# Side-chain swaps in a nanobody against holo-[acyl-carrier-protein] synthase

The surface this nanobody covered on holo-[acyl-carrier-protein] synthase from Chlorobiaceae was mostly β-strand, rich in hydrophobic side chains and interrupted by an aspartate. Basic residues on neighbouring helices lined its edges. The structures and binding effects described here all came from computation, and none was measured in an experiment.

Target sequence: MVNHCDIGVDIVDIRRIRKSFEKYGDSFLRRVLTEKEISYCKGKKDMMPSVAARFAAKEAISKAVGSGISGGFSWRSVEIDNDEHGKPFMRVLDRSLGIQDSSISLSLSHDGDYAVAFVQIEC

Starting nanobody, numbered sequentially: QLQLVESGGGLVQAGGSMRLSCAASRNISNYLMGWHRQAPGKQRELVAKIYQKDTGYADSVKGRFTISRDNTKNTVYLQMNSLKVEDTAVYYCAAVDPSSLKIYWGQGTQVTVSS

Computed backbone of the complex, before any changes:
């Protein structure tokens, strides 16, 4: 039986993320990001594009699963990690979602003031 | 390349309504579409976005603005109700191509809300 092949896309304003971080610091990041994600982003010269891209990725996967953040999917249900070549991928932390890491394709980009994420869940 | 043309802007009294249109030069059914605005002296901000049937809104417009699309016309709309003077801005249509993540922008349409 074939399940849905679901797609999610989202865009985040890096400047809005930067302003929130300037105001609230690490507590803002910990609401959405795992400690591993925070550590990775803080290793960048400017961490805000990487932070914004991860916000976009989490929104994108929440749309692909059809629940959205408010529909039981939490910001920490997934974690963005990087392989040995620096390519981002998505790890599923909430096993109740019934989604395998290997079924998720993730693309991230940032251009100027915006970060964009694309997620596809294979059937 | 993808071209986006906004229309429907103009002058409206506070409390009034206005509908903006964004016509695309090609099929946009798979694109993430959005409306952004830039008030004088301010940075451009995201107002509304739509991907397939999922929508999102800035807090400042939630409940007053509605984004929609008509894929048969390759057109995205912004219905703006209960307009306030603070909504005065140039409104831009934007499109994100999911395959490349490239962002395309329209030229903008002026909306002026008078008290």
């Amino acid at each position: 039986m074939v399940n849905h092949c679901d797609i999610g896309v989202d865009i985040v304003d890096i400047r809005r993320i930067r302003k929130s971080f300037e105001k609230y610091g690490d507590s803002f990041l910990r609401r959405v990001l795992t400690e591993k994600e925070i550590s990775y982003c803080k290793g960048k010269k400017d961490m805000m594009p990487s932070v914004a891209a991860r916000f976009a990725a989490k929104e994108a996967i929440s749309k692909a699963v059809g629940s959205g953040i408010s529909g039981g999917f939490s910001w920490r249900s997934v974690e963005i990690d990087n392989d040995e070549h620096g390519k981002p991928f998505m790890r599923v932390l909430d096993r109740s979602l019934g989604i395998q890491d290997s079924s998720i394709s993730l693309s991230l980009s940032h251009d100027g003031d915006y970060a964009v994420a694309f997620v596809q869940i294979e059937c | 390349q993808l071209q986006l043309v906004e229309s429907g802007g103009g002058l409206v009294q506070a409390g009034g309504s206005m509908r903006l249109s964004c016509a695309a030069s090609r099929n946009i059914s798979n694109y993430l579409m959005g409306w952004h605005r830039q008030a004088p002296g301010k940075q451009r901000e995201l107002v509304a976005k739509i991907y397939q049937k999922d929508t999102g809104y800035a807090d400042s417009v939630k409940g007053r603005f509605t984004i929609s699309r008509d894929n048969t016309k390759n057109t995205v709309y912004l219905q703006m109700n209960s307009l306030k003077v603070e909504d005065t801005a140039v409104y831009y249509c934007a499109a994100v191509d999911p395959s490349s993540l490239k962002i395309y922008w329209g030229q903008g349409t002026q909306v002026t809300v008078s008290s």

In the starting model, the binder's L32 and Y51 lay along the target's I7–I11 strand. Binder K49 formed a salt bridge with target D10, and binder D54 rested against target K63. From CDR3, V96, P98, L101 and I103 covered the target strands bearing S107–S109 and Y114–F118, while the framework reached target R15 and Y114. Each candidate was built on the best design so far, called the reference.

## D54W

Carrying D54W, the nanobody was predicted to bind more strongly than the starting design. The aspartate in CDR2 had reached only target K63, whereas tryptophan also covered the G66–S67–G68 loop, whose glycines probably let a flat ring approach closely. Binder Y51 also gained a hydrogen bond to the backbone of target I7. This candidate became the reference.

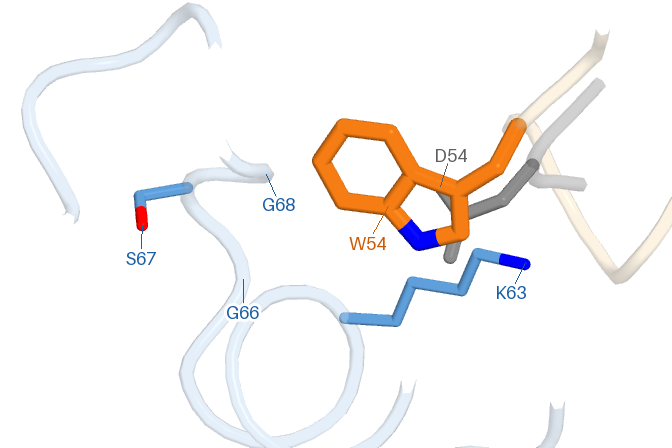
D54W, with the old side chain in gray, the new one in orange, and target K63 and G66–G68 in blue. In every panel, a dashed line is a polar contact in that particular model; the discussion ignores those that don't recur across predictions.

## W54F

With W54F, binding was expected to stay about level. Phenylalanine covered the same target residues, suggesting that a single ring sufficed, and binder K53 picked up a hydrogen bond to the backbone of target G66. The reference kept tryptophan.

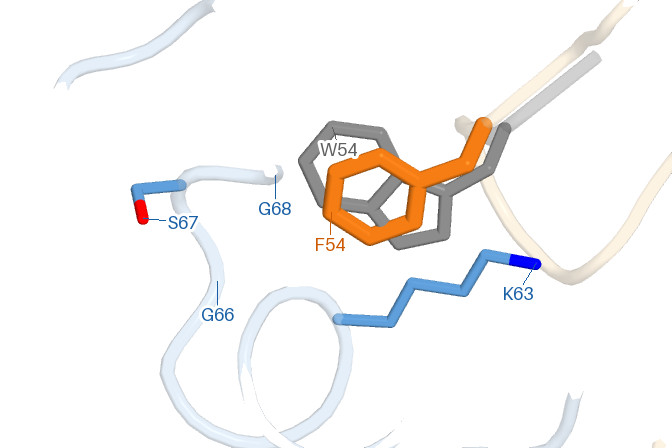
W54F beside target K63 and G66–G68.

## K49L

What K49L did was sharply lower the predicted affinity. The lysine had paired with target D10 and hydrogen-bonded to the backbone of target I11. Leucine can do neither, which probably explained why the candidate could not be placed reliably on the target.

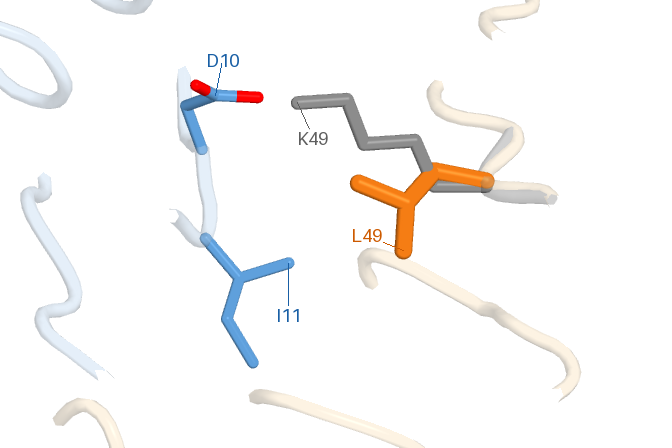
K49L laid onto the reference pose, with target D10 and I11.

## K49F/Y51L

If K49F/Y51L were made, the models indicated, binding would be severely compromised. No dependable complex emerged. Together the swaps removed the charge facing target D10 and the ring along target I7–V9, so this candidate was dropped too.

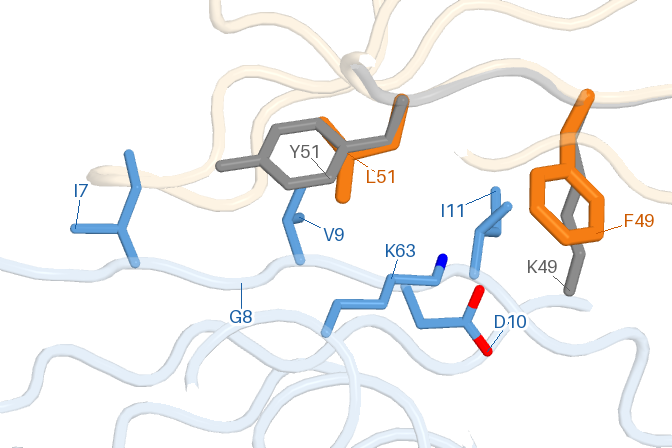
K49F/Y51L laid onto the reference pose, with target I7–I11 and K63.

## Y51F/K53Q

The Y51F/K53Q candidate's computed affinity increased. Binder F51 gave up the hydrogen bond to target I7 but stayed along I7–V9 and also met K63, perhaps a better fit for a wholly nonpolar ring. Binder K53 had only grazed target G66, and Q53 made no lasting contact. This comparison could not separate the swaps, and both entered the reference.

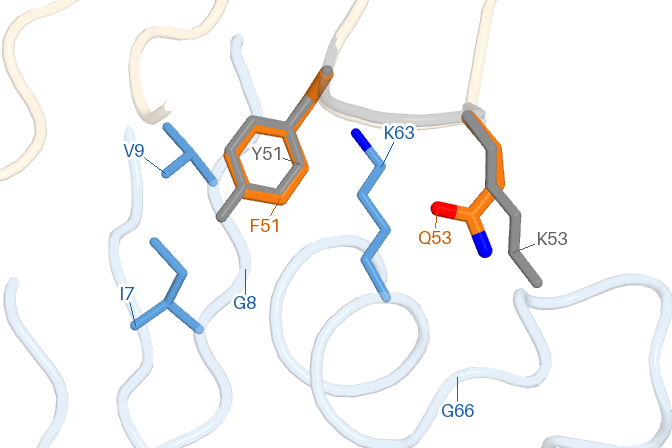
Y51F/K53Q with target I7–V9, K63 and G66.

## L32V/F51D

Carrying L32V/F51D, the nanobody was predicted to be a far weaker binder, and its position on the target was uncertain. Valine shortened the side chain covering target V9–I11, while aspartate brought negative charge to a nonpolar patch near target D10. Either could have been costly.

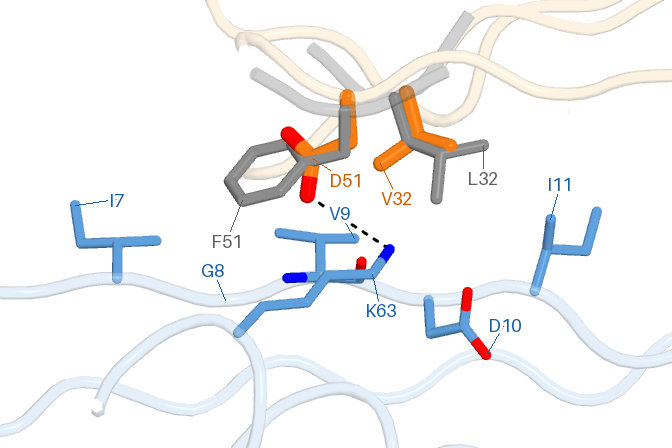
L32V/F51D with target I7–I11 and K63.

## F51A

Once F51A was introduced, binding was expected to decrease. The ring had spanned target I7–V9 and K63, whereas alanine only brushed V9, presumably leaving that patch uncovered. F51 stayed.

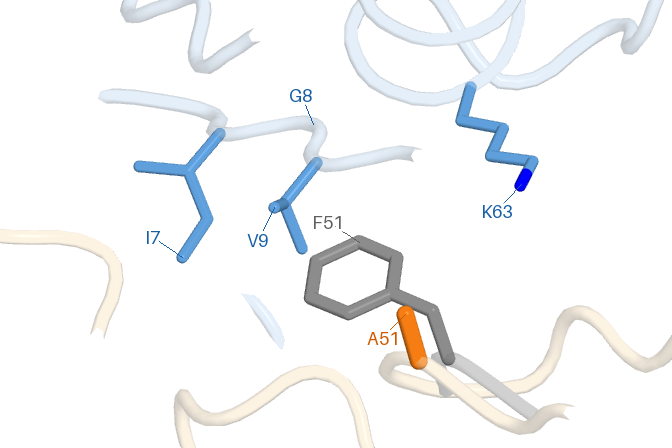
F51A against target I7–V9 and K63.

## F51Y/V96A/I103Y

The effect of F51Y/V96A/I103Y was a large drop in modelled affinity. The swaps restored the hydroxyl at binder position 51, trimmed a light contact with target V9, I11 and V116, and enlarged the residue facing target Y114 and V116. Without a trustworthy structure, the loss could not be apportioned.

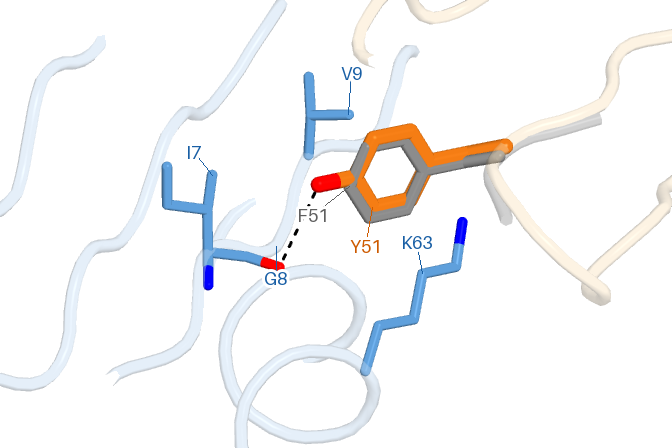
The F51Y swap with target I7–V9 and K63.

## K49E/W54L/L101W

Were K49E/W54L/L101W made, binding would be expected to suffer badly. No convincing binding mode appeared. Glutamate would probably repel target D10, but losing the ring beside target K63 or crowding tryptophan against target S107–S109, V116 and F118 could also have contributed.

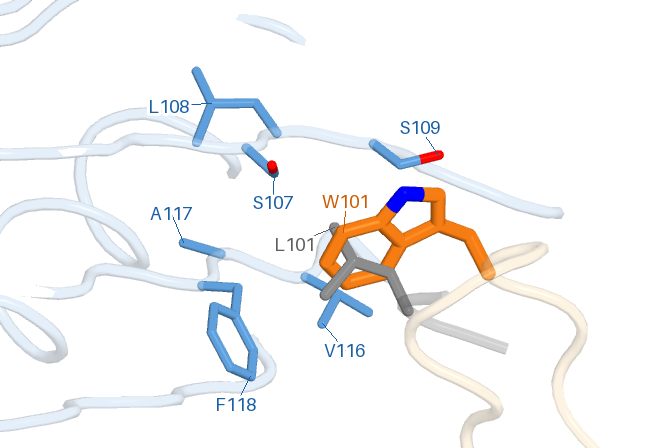
The L101W swap with target S107–S109 and V116–F118.

## W54S/V96S/I103S

The W54S/V96S/I103S candidate's predicted affinity fell steeply, and its placement was unresolved. Small polar serines replaced side chains that had faced target K63, G66, Y114 and V116, probably stripping away too much hydrophobic surface at once.

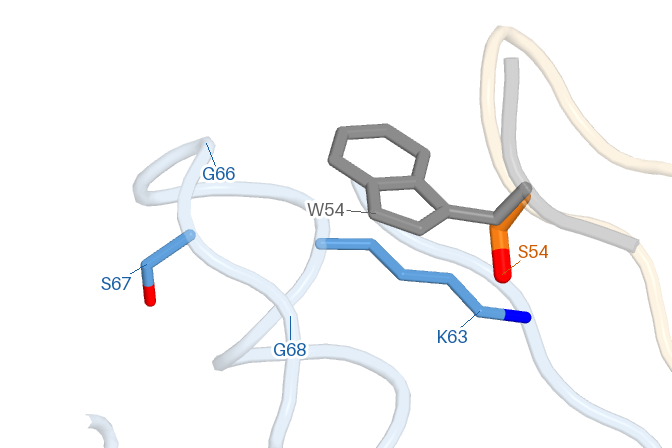
The W54S swap laid onto the reference pose, with target K63 and G66–G68.

## N30S/F51L

Carrying N30S/F51L, the nanobody was modelled as a weaker binder. Leucine kept target G8 and V9 but lost I7 and K63, and the serine in CDR1 scarcely reached I7. Hydrogen bonds to target I11, R15 and Y114 also disappeared, and binder K49 sat near the like charge of target K63. Closer packing by binder V96 apparently did not compensate.

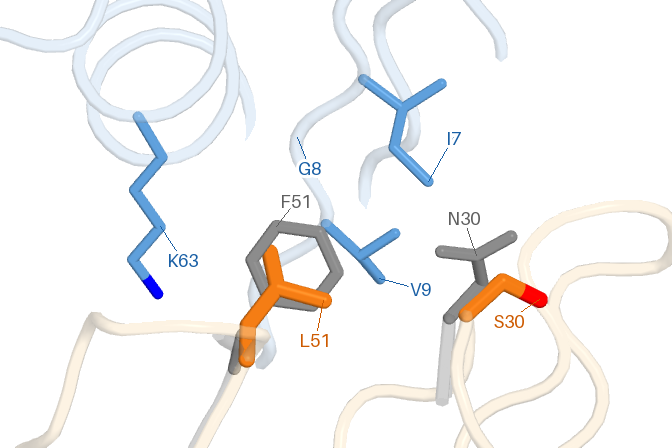
N30S/F51L with target I7–V9 and K63.

## F51I/I103V

With F51I/I103V, binding was expected to decrease greatly. Isoleucine held target V9 and K63 but missed I7 and G8, while valine lost target Y114 and only skimmed V116. Both residues remained hydrophobic, so shape and reach seemed to matter as well.

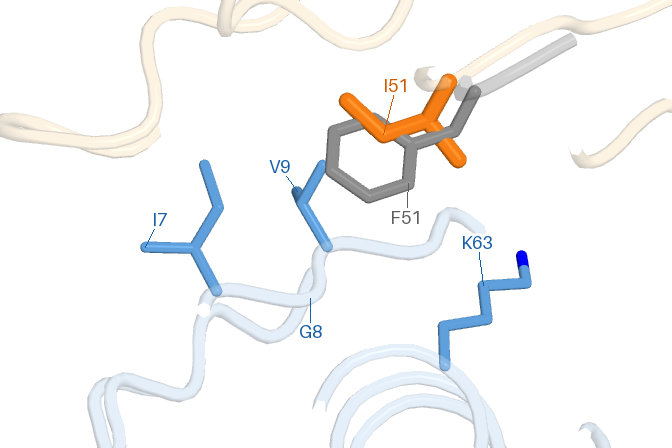
The F51I swap with target I7–V9 and K63.

## Q52Y/W54D

Q52Y/W54D left the predicted affinity about unchanged. Aspartate gave up the tryptophan's contacts with target K63 and G66, while tyrosine settled against target I7, which glutamine had hardly reached. The gain may have offset the loss, although contacts also shifted elsewhere, with binder N30 leaving I7. Neither swap was kept.

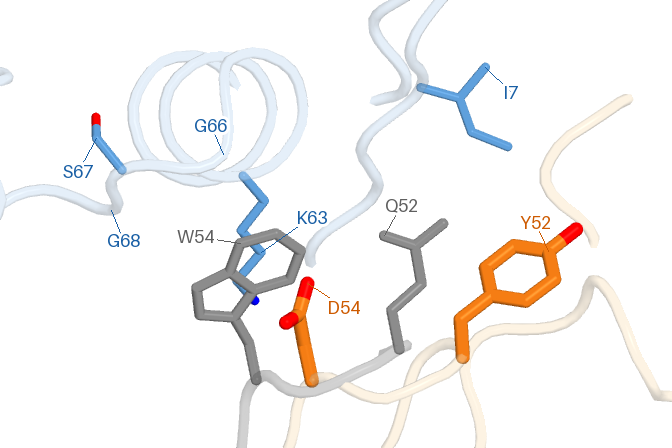
Q52Y/W54D with target I7, K63 and G66–G68.

## W54F/D97E/K102T

If W54F/D97E/K102T were made, the models indicated, binding would improve. Phenylalanine covered target K63 and G66–G68, where this reference's tryptophan had met only K63 and G66. Binder positions 97 and 102 had no persistent target contact before or after, but nearby V96 closed onto target V9 and V116, and P98 onto V9. Since W54F alone had been neutral in an earlier background, a subtle adjustment of CDR3 may have contributed. All three swaps entered the reference.

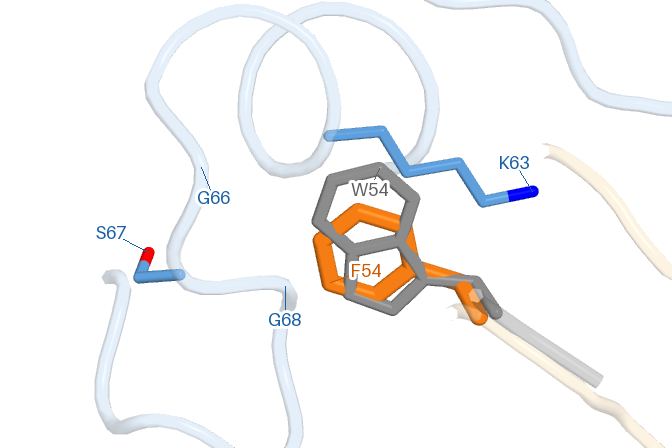
The W54F swap with target K63 and G66–G68.

## F54D

The F54D candidate's computed affinity dropped sharply. Aspartate retained target K63 but lost the G66–G68 loop, and a new backbone hydrogen bond from binder L46 to target Y114 did not make up for it. Covering the loop appeared to be worth more than placing an acid near the lysine.

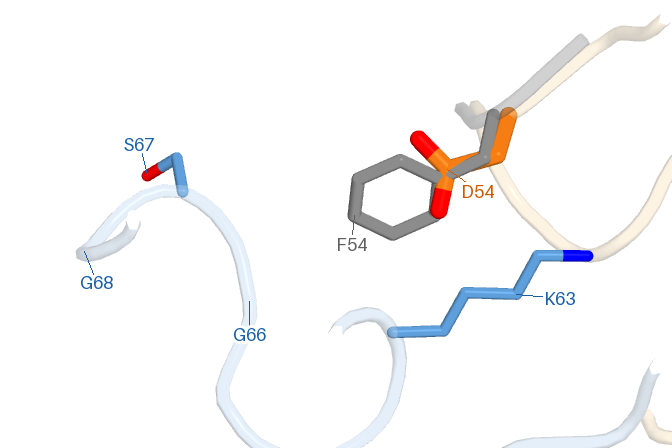
F54D beside target K63 and G66–G68.

## S29A

Carrying S29A, the nanobody was predicted to bind much like the reference. Neither side chain at this CDR1 position engaged the target consistently, so there was probably little to gain or lose. Serine stayed.

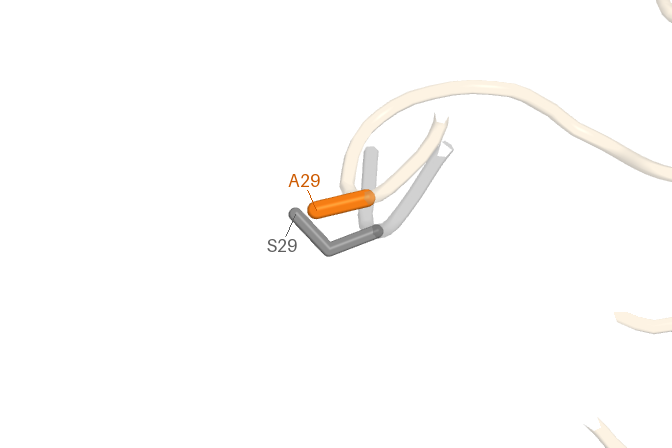
S29A, with no target residue close enough to draw.

## N30M/K49F/F51I

Once N30M/K49F/F51I was introduced, binding was expected to fall far below that of the reference, and no credible complex was obtained. All three positions had faced the target's I7–I11 strand. Losing the lysine was a likely cause, given K49L, though it was not isolated here.

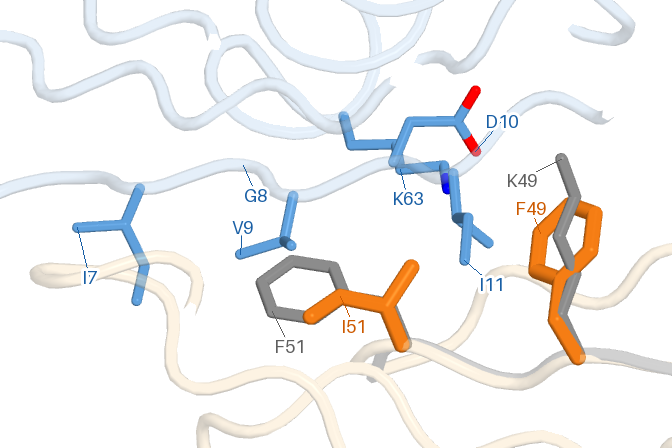
The K49F and F51I swaps laid onto the reference pose, with target I7–I11 and K63.

## F51Y/F54D/S99L

What F51Y/F54D/S99L did was greatly lower the modelled affinity. Tyrosine hydrogen-bonded to the backbone of target I7 and leucine leaned on target F118, but aspartate again uncovered the target's G66–G68 loop. Binder N30 and V96 also lost hold of target I7 and V9, respectively. The earlier F54D result suggested that this swap could explain much of the decline.

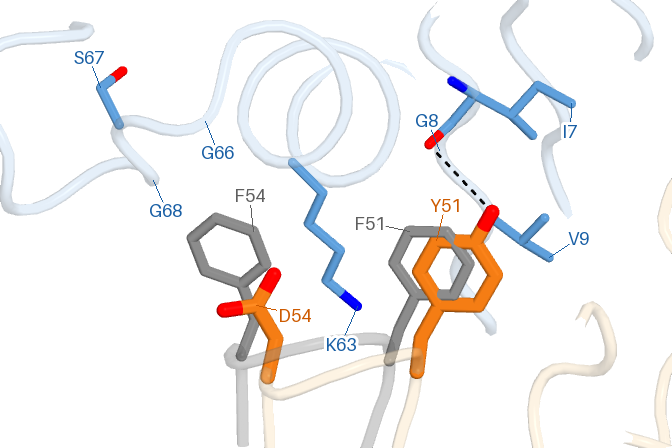
The F51Y and F54D swaps with target I7–V9, K63 and G66–G68.

## F51Y

Were F51Y made alone, binding would be expected to weaken. Tyrosine kept the ring's contacts and added the hydrogen bond to target I7, yet binder N30 again came away from target I7, and binder V96 from target V9. Accommodating and desolvating the hydroxyl may have cost more than the bond returned. The reference kept phenylalanine.

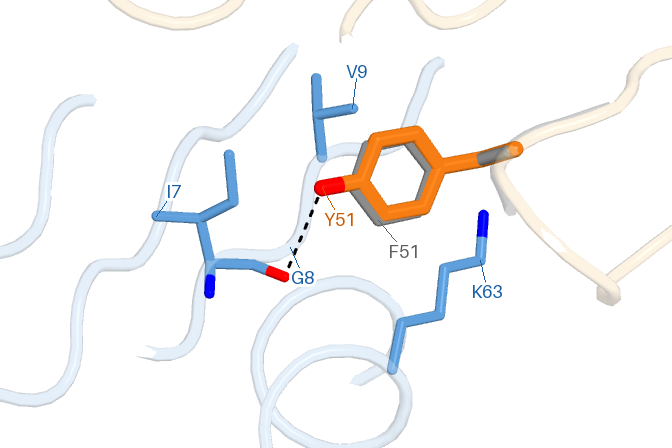
F51Y against target I7–V9 and K63.

## The final design and what this target wants

The best design was the one reached with W54F/D97E/K102T. It differed from the start by Y51F/K53Q/D54F/D97E/K102T and was predicted to bind far better, with a confidently modelled interface.

Final sequence: QLQLVESGGGLVQAGGSMRLSCAASRNISNYLMGWHRQAPGKQRELVAKIFQQFTGYADSVKGRFTISRDNTKNTVYLQMNSLKVEDTAVYYCAAVEPSSLTIYWGQGTQVTVSS

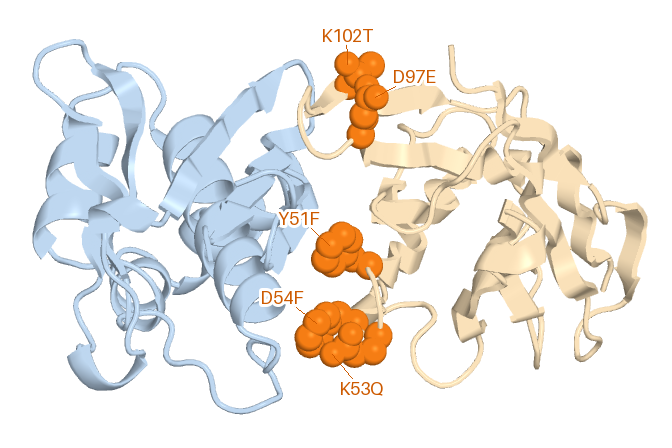
The final complex, with the target in pale blue, the binder in pale orange and the side chains changed from the start as orange spheres.

The predictions favored a CDR2 that combined a positive charge with aromatic rings. Lysine at binder position 49 met target D10 and the I11 backbone, and every candidate lacking it fared far worse. Position 51 did best with phenylalanine across target I7–V9 and K63, and position 54 with phenylalanine or tryptophan against the target's K63 and glycine-rich loop.

Around these, the binder's hydrophobic L32, V96, P98 and L101 covered the strands, while framework H36 and W105 met target Y114, Q43 and R44 held target R15, and D59 paired with target R16. None of these was swapped alone, so their individual worth remained uncertain.

The predictions argued against removing the binder's charge at 49, putting a smaller, aliphatic or hydroxyl-bearing residue at 51, or giving up the ring at 54 without new packing nearby. Candidates that shrank L32, V96 or I103 also fared poorly, though always alongside other swaps. With the salt bridge in place, the models tended to favor broad nonpolar coverage over an extra hydrogen bond.